# Substitutions in an antibody Fv against a putative ArsR family regulator

The starting design is an antibody Fv that sits across a largely helical face of a putative bacterial ArsR family transcriptional regulator, with its light chain reaching the neighbouring strands. All structures here are predictions, and the binding outcomes come from scoring their interfaces, not from measurement.

Target: MTATTDPSAAPECVHPEAVERVVRNAPAPAEVATVAALFKLLGDPTRARLLYALLEAGELCVCDLAAATGTSETTVSQALRLLRGADVVDGRREGRNVFYRLADSHVRMLLEVSRTHVSHPTGLEPR

Starting design: VH: QVQLQQSGAELVRPGTSVKISCKASGYTFTDHAMGWVKQRPGHGLEWIGDIHPFFGRTNYNEKFKGKATLTADTSSSTAYMQLSSLTSEDSAVYFCATENGELDYWGQGTTLTVSS VL: DIQMTQSSSSFSVSLGDRTTITCKASEDISNVLAWFQQKPGNAPRLLISGASTLQTGVPSRFSGSGSGKDYTLSITSLQTEDVATYYCQQFYDDLLTFGGGTKLEIK

Here is the predicted structure of the unmutated complex.
């Protein structure tokens, strides 16, 4: 990695060693696409409300989710199908009911961190 | 305008396989699951299964496990259903449809005729 | 698996009359149900979501109602373009199922 030595031009790279490290360690394009798709899926307010209800309660059926979030059962069922298709939630059948929960600890961590981040009083992250 | 354009009618022999395509346009292909439905005269509508076109997760009606294989190609916004070991019972019209619980926007249907 | 039963396979009705089509689920599906219209040679068309929510572009003479296991599709002032087969579909379960269909014909 080399930088230009032309003193009359703006520097092309300020930290060439860091740039090289980033390029060398970049996640695969498919991984980046998956991460982006996950954030797009989580970016709907209705789906977010359902996910935070599941985070709080552990698991809930469609009726309970609808009651807890003030959302129709149809809307809840539609959201859950989409979330399950992306492995964000999982369903467990018990008798006549299906109980939904967050699929794994990474989903729980994302929801917790996101809540912490947006809880700052003014909007910009303190640094 | 949401549009699902399916591949054309197929006339095939028993024991072969066929792959039906469903090309999507007018929406973000990766935002919705794609469902597949079989319709035979006198048998109404049967849900075959669905696929999430980005995450690849499939759900199948047990009746069609081993018969149908669902795939998707995000680069071409196209979903596929392969039917294997064809018999006369597989002769039907097959539909793709966007799935958000209900089957919202439907393709035009692909007629499959399996005859000896 | 949730079975959907449409008890009548066909009706003959007069133009301008009111008609109802019924659909019964084997389990409580909490209004997580859709109604479809299918004309010969065409794909099904979504009419109603959530048991009662009319889809954009569907004439207001169509309505849906019901709860629990029992649901109805109503058509007031039947028109010639309403001649079709009507299906209910549940999406409460992850395995989607349809009713057997009800064909409307004009007398």
């Amino acid at each position: 990695m080399t930088a230009t030595t032309d003193p009359s031009a703006a520097p092309e790279c300020v930290h060439p060693e860091a740039v090289e490290r980033v390029v060398r360690n970049a996640p695969a394009p498919a991984e980046v696409a998956t991460v982006a798709a996950l954030f797009k899926l989580l970016g709907d307010p209705t789906r977010a409300r359902l996910l935070y209800a599941l985070l709080e309660a552990g698991e809930l059926c469609v009726c309970d989710l609808a009651a807890a979030t003030g959302t129709s059962e149809t809307t809840v069922s539609q959201a859950l199908r989409l979330l399950r298709g992306a492995d964000v939630v999982d369903g467990r059948r018990e008798g006549r009911n299906v109980f939904y929960r967050l699929a794994d600890s990474h989903v729980r961590m994302l929801l917790e961190v996101s809540r912490t981040h947006v809880s700052h009083p003014t909007g910009l992250e303190p640094r | 305008q949401v549009q699902l354009q399916q591949s054309g009618a197929e006339l095939v022999r028993p024991g072969t396989s066929v792959k039906i395509s469903c090309k999507a346009s007018g929406y973000t292909f990766t935002d919705h699951a794609m469902g597949w439905v079989k319709q035979r005269p006198g048998h109404g509508l049967e849900w075959i299964g669905d696929i999430h076109p980005f995450f690849g997760r499939t759900n199948y009606n047990e009746k069609f496990k081993g018969k149908a294989t669902l795939t998707a190609d995000t680069s071409s916004s196209t979903a596929y259903m392969q039917l294997s070991s064809l018999t006369s019972e597989d002769s039907a019209v097959y539909f793709c449809a966007t799935e958000n619980g209900e089957l919202d926007y439907w393709g035009q249907g692909t007629t499959l005729t399996v005859s000896s | 698996d949730i079975q959907m039963t449409q008890s009548s396979s066909s009706f003959s009705v007069s133009l301008g009359d009111r008609t109802t089509i019924t659909c019964k689920a084997s389990e409580d599906i909490s209004n997580v149900l859709a109604w479809f219209q299918q004309k010969p040679g065409n794909a099904p068309r979504l009419l109603i979501s959530g048991a009662s929510t009319l889809q954009t572009g569907v004439p207001s003479r169509f309505s849906g109602s019901g709860s629990g296991k029992d649901y109805t599709l109503s058509i007031t002032s039947l028109q010639t373009e309403d001649v079709a087969t009507y299906y209910c579909q549940q999406f409460y379960d992850d395995l989607l199922t349809f009713g057997g269909g009800t064909k409307l014909e004009i007398k």

Numbering is sequential along each chain. Binder residues are marked HC (heavy chain) or LC (light chain), and unmarked residues are the target's.

Target R81 lies at the centre, forming salt bridges with HC D50 and HC E99 and hydrogen bonds with the CDR-L3 backbone. On one side, HC F54 and HC F55 cover a helical patch around A37, and HC D31 pairs with K40. On the other, the light chain meets E73, T74, S77, V62 and R93.

## Variant 1: HC R57L

HC R57L, in CDR-H2, is predicted to improve binding. The arginine pairs with D87 and hydrogen-bonds to the R84 backbone, but also brings its positive charge close to that of R84. Leucine simply rests on G85 and A86, and relief of that repulsion may explain the gain. The pose also shifts: HC H52 reaches L82, while HC D31 loses its salt bridge to K40. This becomes the running best.

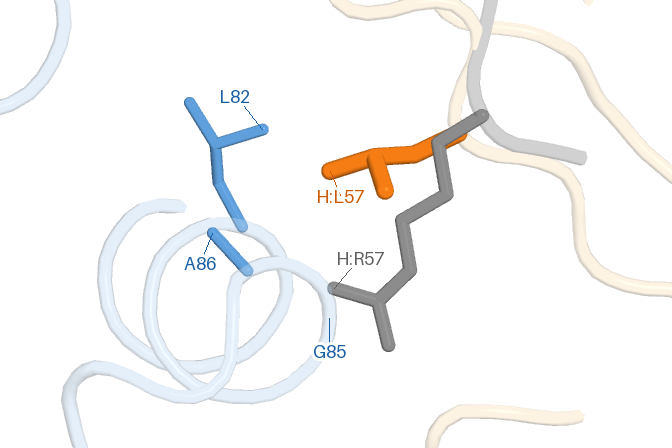
HC R57L near target L82, G85 and A86, with the old side chain in gray, the new one in orange and target residues in blue. Each close-up shows one of several predicted models, with close polar atoms joined by dashes; the text counts only contacts that most of the models share.

## Variant 2: HC L57G

Removing that side chain with HC L57G is predicted to be neutral. Glycine trades the leucine's packing for a backbone-to-backbone hydrogen bond with G85, and another shift in pose restores the salt bridge between HC D31 and K40. The two arrangements seem comparable, and the running best keeps leucine.

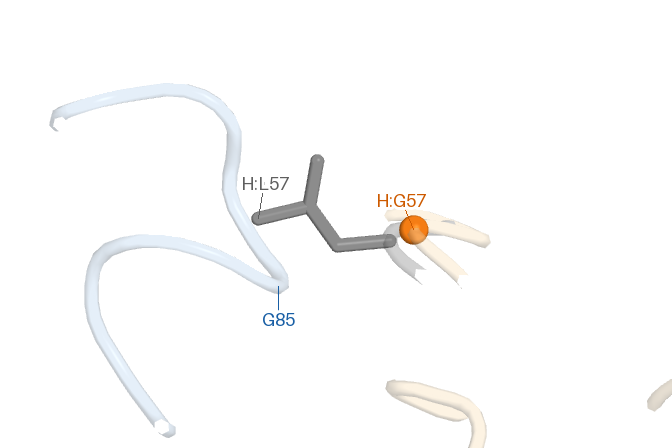
HC L57G beside target G85.

## Variant 3: HC A33L

The calculation strongly disfavors HC A33L. The CDR-H1 alanine has no consistent contact with the target, and with leucine the complex cannot be placed reliably, so there are no contacts to explain the loss. The substitution is set aside.

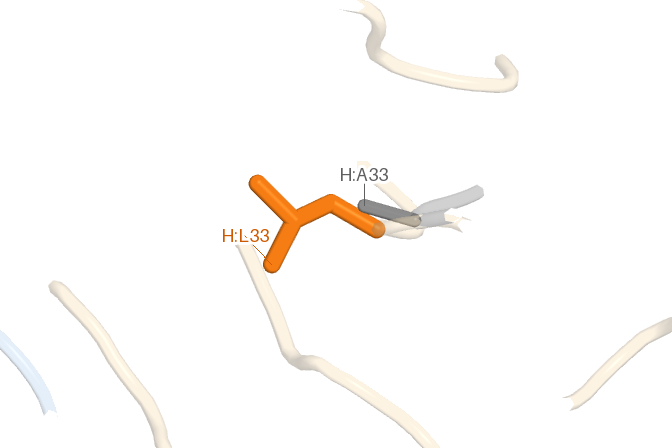
HC A33L, with no target residue near enough to be drawn.

## Variant 4: HC G101W

HC G101W, in CDR-H3, outperforms the running best in silico. Glycine only grazes Q78, whereas tryptophan lies against T74. LC F91 moves from T74 onto Q78 and R81, and HC N100 loses its hydrogen bond to Q78. The added packing along this helix probably outweighs that loss, and the tryptophan is carried forward.

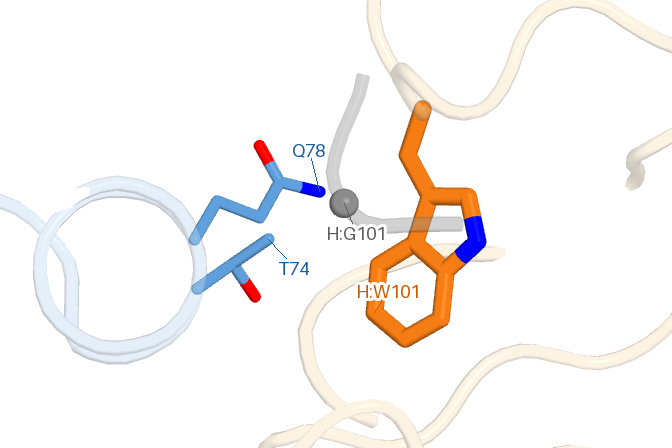
HC G101W with target T74 and Q78.

## Variant 5: LC F91H

With LC F91H, the design is much less likely to bind, by the model. This CDR-L3 residue keeps its backbone hydrogen bond to S77, but its ring now lies on T74 and Q78 instead of Q78 and R81. In this setting, the more polar ring may be giving up cover on R81 without gaining a hydrogen bond. Phenylalanine stays.

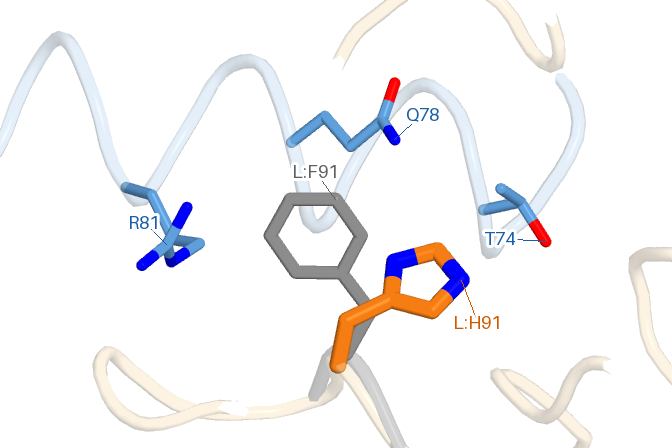
LC F91H among target T74, Q78 and R81.

## Variant 6: LC E27Q

LC E27Q is predicted to be deleterious. In the running best, this CDR-L1 glutamate forms a salt bridge with R93, which glutamine reduces to a hydrogen bond. The side chains are similar in shape, so the missing charge is the likely cause. Glutamate is retained.

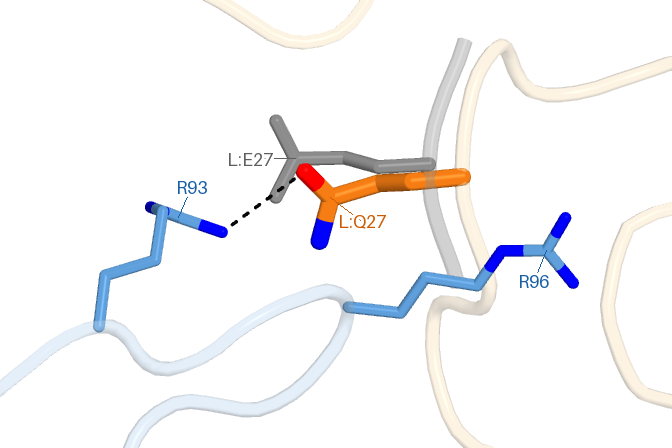
LC E27Q near target R93 and R96.

## Variant 7: HC W101N, LC E27Q and LC F91H

Together, HC W101N, LC E27Q and LC F91H underperform in silico. The asparagine replaces packing on T74 with hydrogen bonds to T75 and, through its backbone, Q78. The glutamine again lacks the R93 salt bridge, and the histidine sits on T74, away from R81. The loss is milder than with LC F91H alone, which hints at compensation, but the contributions cannot be separated. None is adopted.

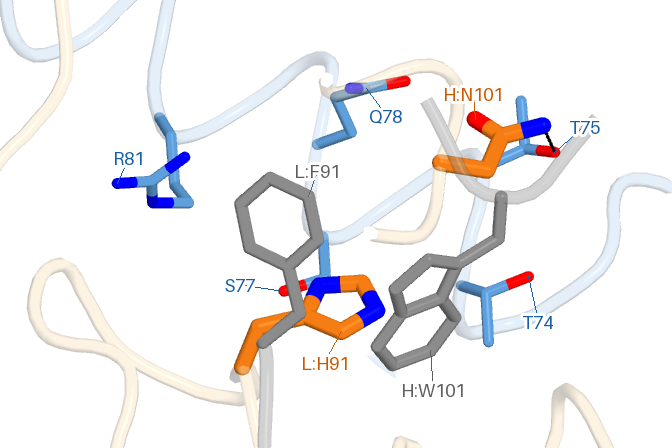
LC F91H and HC W101N with target T74, T75, S77, Q78 and R81.

## Variant 8: HC A33L, HC L57G and LC F91H

The combination of HC A33L, HC L57G and LC F91H is strongly favored by the calculation. In a shifted pose, HC L33 packs against R81 and L82, and HC G57 makes its backbone hydrogen bond with G85. LC H91 now stays on Q78 and R81 while adding a side-chain hydrogen bond to S77. HC D50 gains a salt bridge to R84, and HC D31 recovers K40.

Singly, on earlier backgrounds, two of these substitutions were strongly disfavored and the other was neutral. Perhaps glycine lets the heavy chain settle where the leucine and histidine both fit, but the gain can only be assigned to the set. All three enter the running best.

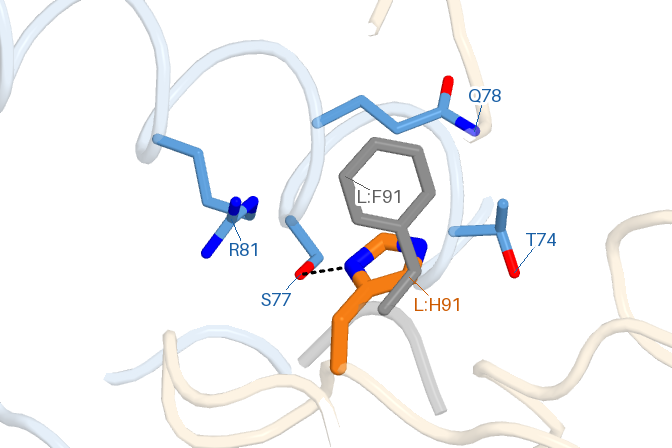
LC F91H against target T74, S77, Q78 and R81.

## Variant 9: LC D93L

LC D93L is predicted to impair binding severely. The CDR-L3 aspartate hydrogen-bonds through its backbone to R93, whereas leucine packs on N97 and V98. Its neighbours suffer too: LC Y92 loses its hydrogen bond to N97, LC D94 its salt bridge to R81, and LC H91 its packing on R81. A hydrophobic residue here appears to unsettle the whole loop, and aspartate is kept.

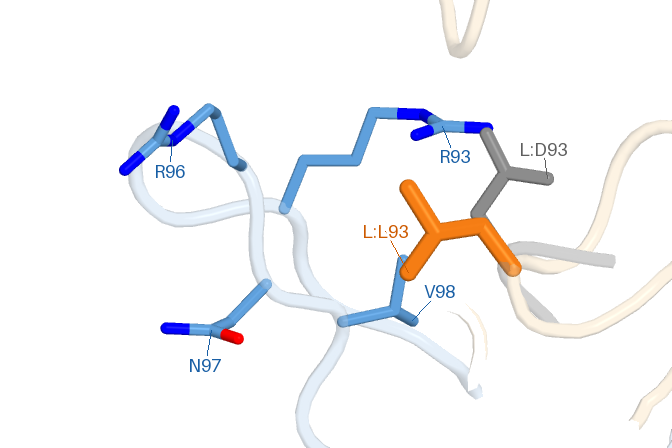
LC D93L near target R93, R96, N97 and V98.

## Variant 10: HC F55V

HC F55V makes the design less likely to bind, by the model. Phenylalanine spans A37 and A86, linking separate helices, while valine touches A86 and D87. It is presumably too short to cover this nonpolar patch, so the ring remains.

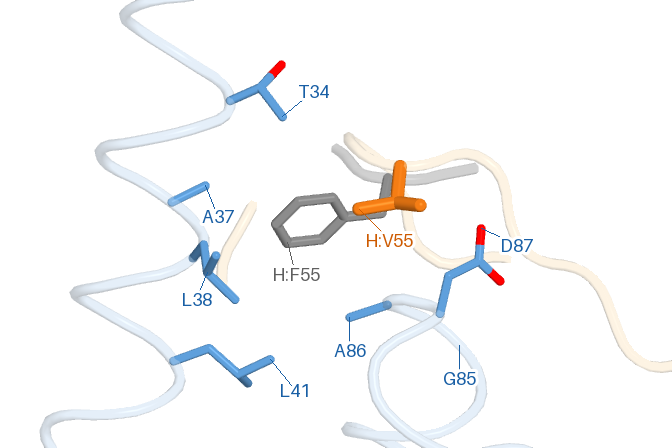
HC F55V with target A37, A86, D87 and surrounding residues.

## Variant 11: HC W101N

Tried alone on the current background, HC W101N is predicted to be beneficial. By now the tryptophan has left T74 for Q78, where it packs and makes a backbone hydrogen bond. Asparagine hardly contacts Q78, although HC H52 regains L82. The direct contacts do not explain the gain; bulk that suited the earlier pose may be unhelpful in this one. Asparagine joins the running best.

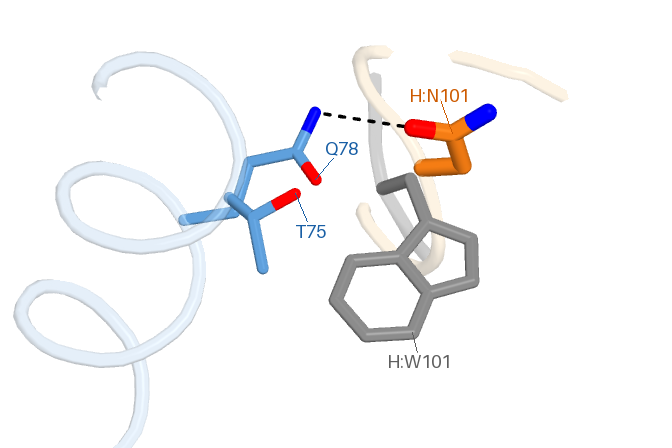
HC W101N near target T75 and Q78.

## Variant 12: LC Y92F

LC Y92F leaves predicted binding about the same. Tyrosine packs on V62, R96 and N97 and hydrogen-bonds to the latter two. Phenylalanine lacks those bonds but still covers V62 and R96, and adds C63. This suggests that the ring matters more than the hydroxyl. The running best keeps tyrosine.

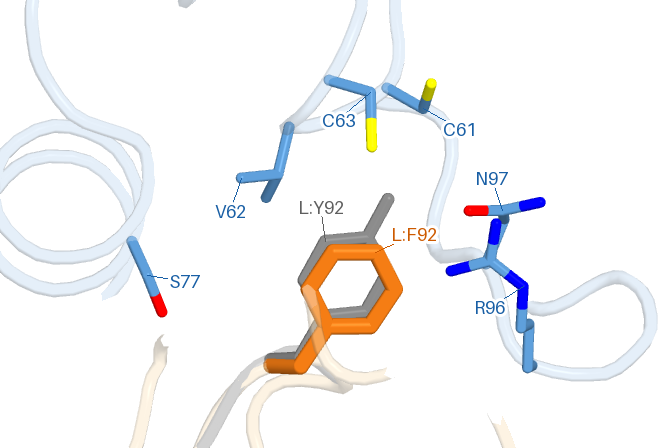
LC Y92F among target V62, C63, R96 and N97.

## Variant 13: HC F54Y, HC E99D and LC Y92L

Combining HC F54Y, HC E99D and LC Y92L is predicted to be highly deleterious. HC Y54 adds hydrogen bonds to A33 and T34, and the shorter HC D99 still pairs with R81. LC L92, however, retains only V62, and backbone hydrogen bonds from LC D28 to R96 and LC D94 to R81 disappear. The weakened light-chain contact is a plausible cause, though no variant isolates it. All three are dropped.

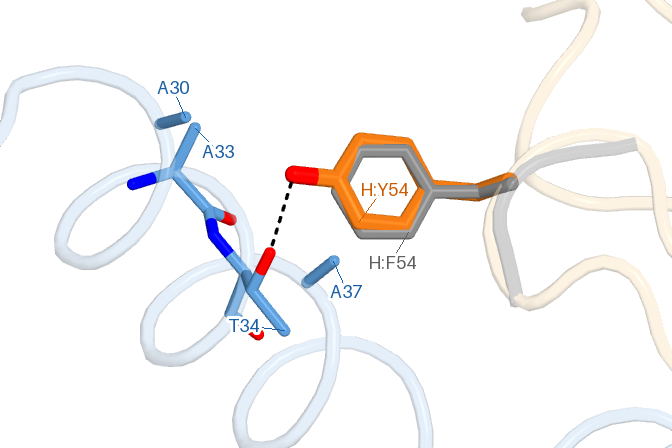
HC F54Y beside target A30, A33, T34 and A37.

## Variant 14: HC G57D

The calculation disfavors HC G57D. Aspartate loses the backbone hydrogen bond with G85 and places a negative charge near D87, while HC D50 loses its salt bridge to R84. With both R84 and D87 nearby, either charge at this position meets a like one, which may be why leucine and glycine fare better. Glycine stays.

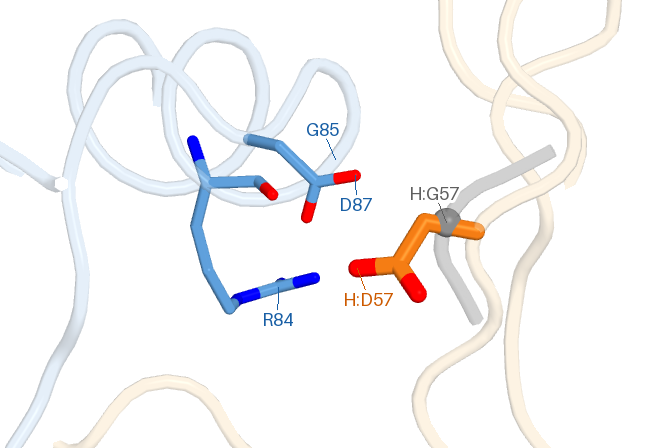
HC G57D near target R84, G85 and D87.

## Variant 15: LC D94Y

LC D94Y underperforms the running best in silico. Aspartate forms salt bridges with R81 and R84. Tyrosine keeps the backbone hydrogen bond to R81 and packs on R84, R93, V98 and Y100, but cannot balance their positive charge, and HC D50 also lets go of R84. The broader packing apparently does not repay the lost ion pairs, so aspartate is retained.

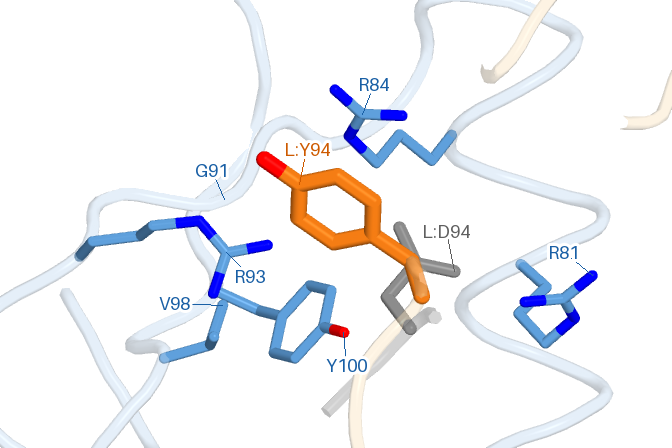
LC D94Y among target R81, R84, R93, V98 and Y100.

## What the target wants from a binder

The best design overall is variant 11, which differs from the start by HC A33L, HC R57G, HC G101N and LC F91H. Its interface is modelled with confidence, and it is predicted to bind far better than the starting design.

Final design: VH: QVQLQQSGAELVRPGTSVKISCKASGYTFTDHLMGWVKQRPGHGLEWIGDIHPFFGGTNYNEKFKGKATLTADTSSSTAYMQLSSLTSEDSAVYFCATENNELDYWGQGTTLTVSS VL: DIQMTQSSSSFSVSLGDRTTITCKASEDISNVLAWFQQKPGNAPRLLISGASTLQTGVPSRFSGSGSGKDYTLSITSLQTEDVATYYCQQHYDDLLTFGGGTKLEIK

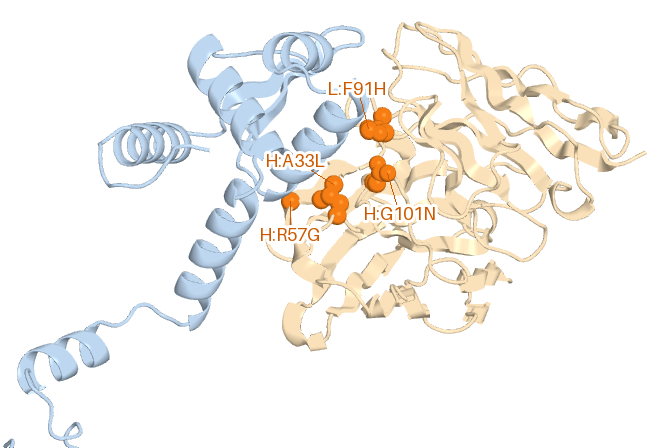
The whole final complex, with the target in pale blue, the binder in pale orange and side chains that differ from the start as orange spheres.

The predictions favor acidic side chains around the target's basic residues. HC D50 and LC D94 engage both R81 and R84, HC E99 adds to R81, and HC D31 pairs with K40. The acids at LC 27 and LC 93, near R93 and R96, are also worth keeping. At the edges, the modelled interface rests on aromatic rings: HC F54 and HC F55 over the A37 patch, and tyrosine or phenylalanine at LC 92 against V62 and R96.

Near G85, the calculation prefers an uncharged residue at HC 57. Glycine there is favored as a set with HC L33 on R81 and L82 and LC H91 on S77, and in that setting asparagine suits HC 101 better than tryptophan. The changes to avoid are charging HC 57, shortening HC 55, trading the CDR-L3 aspartates for hydrophobic bulk, and introducing HC L33 or LC H91 without their partners.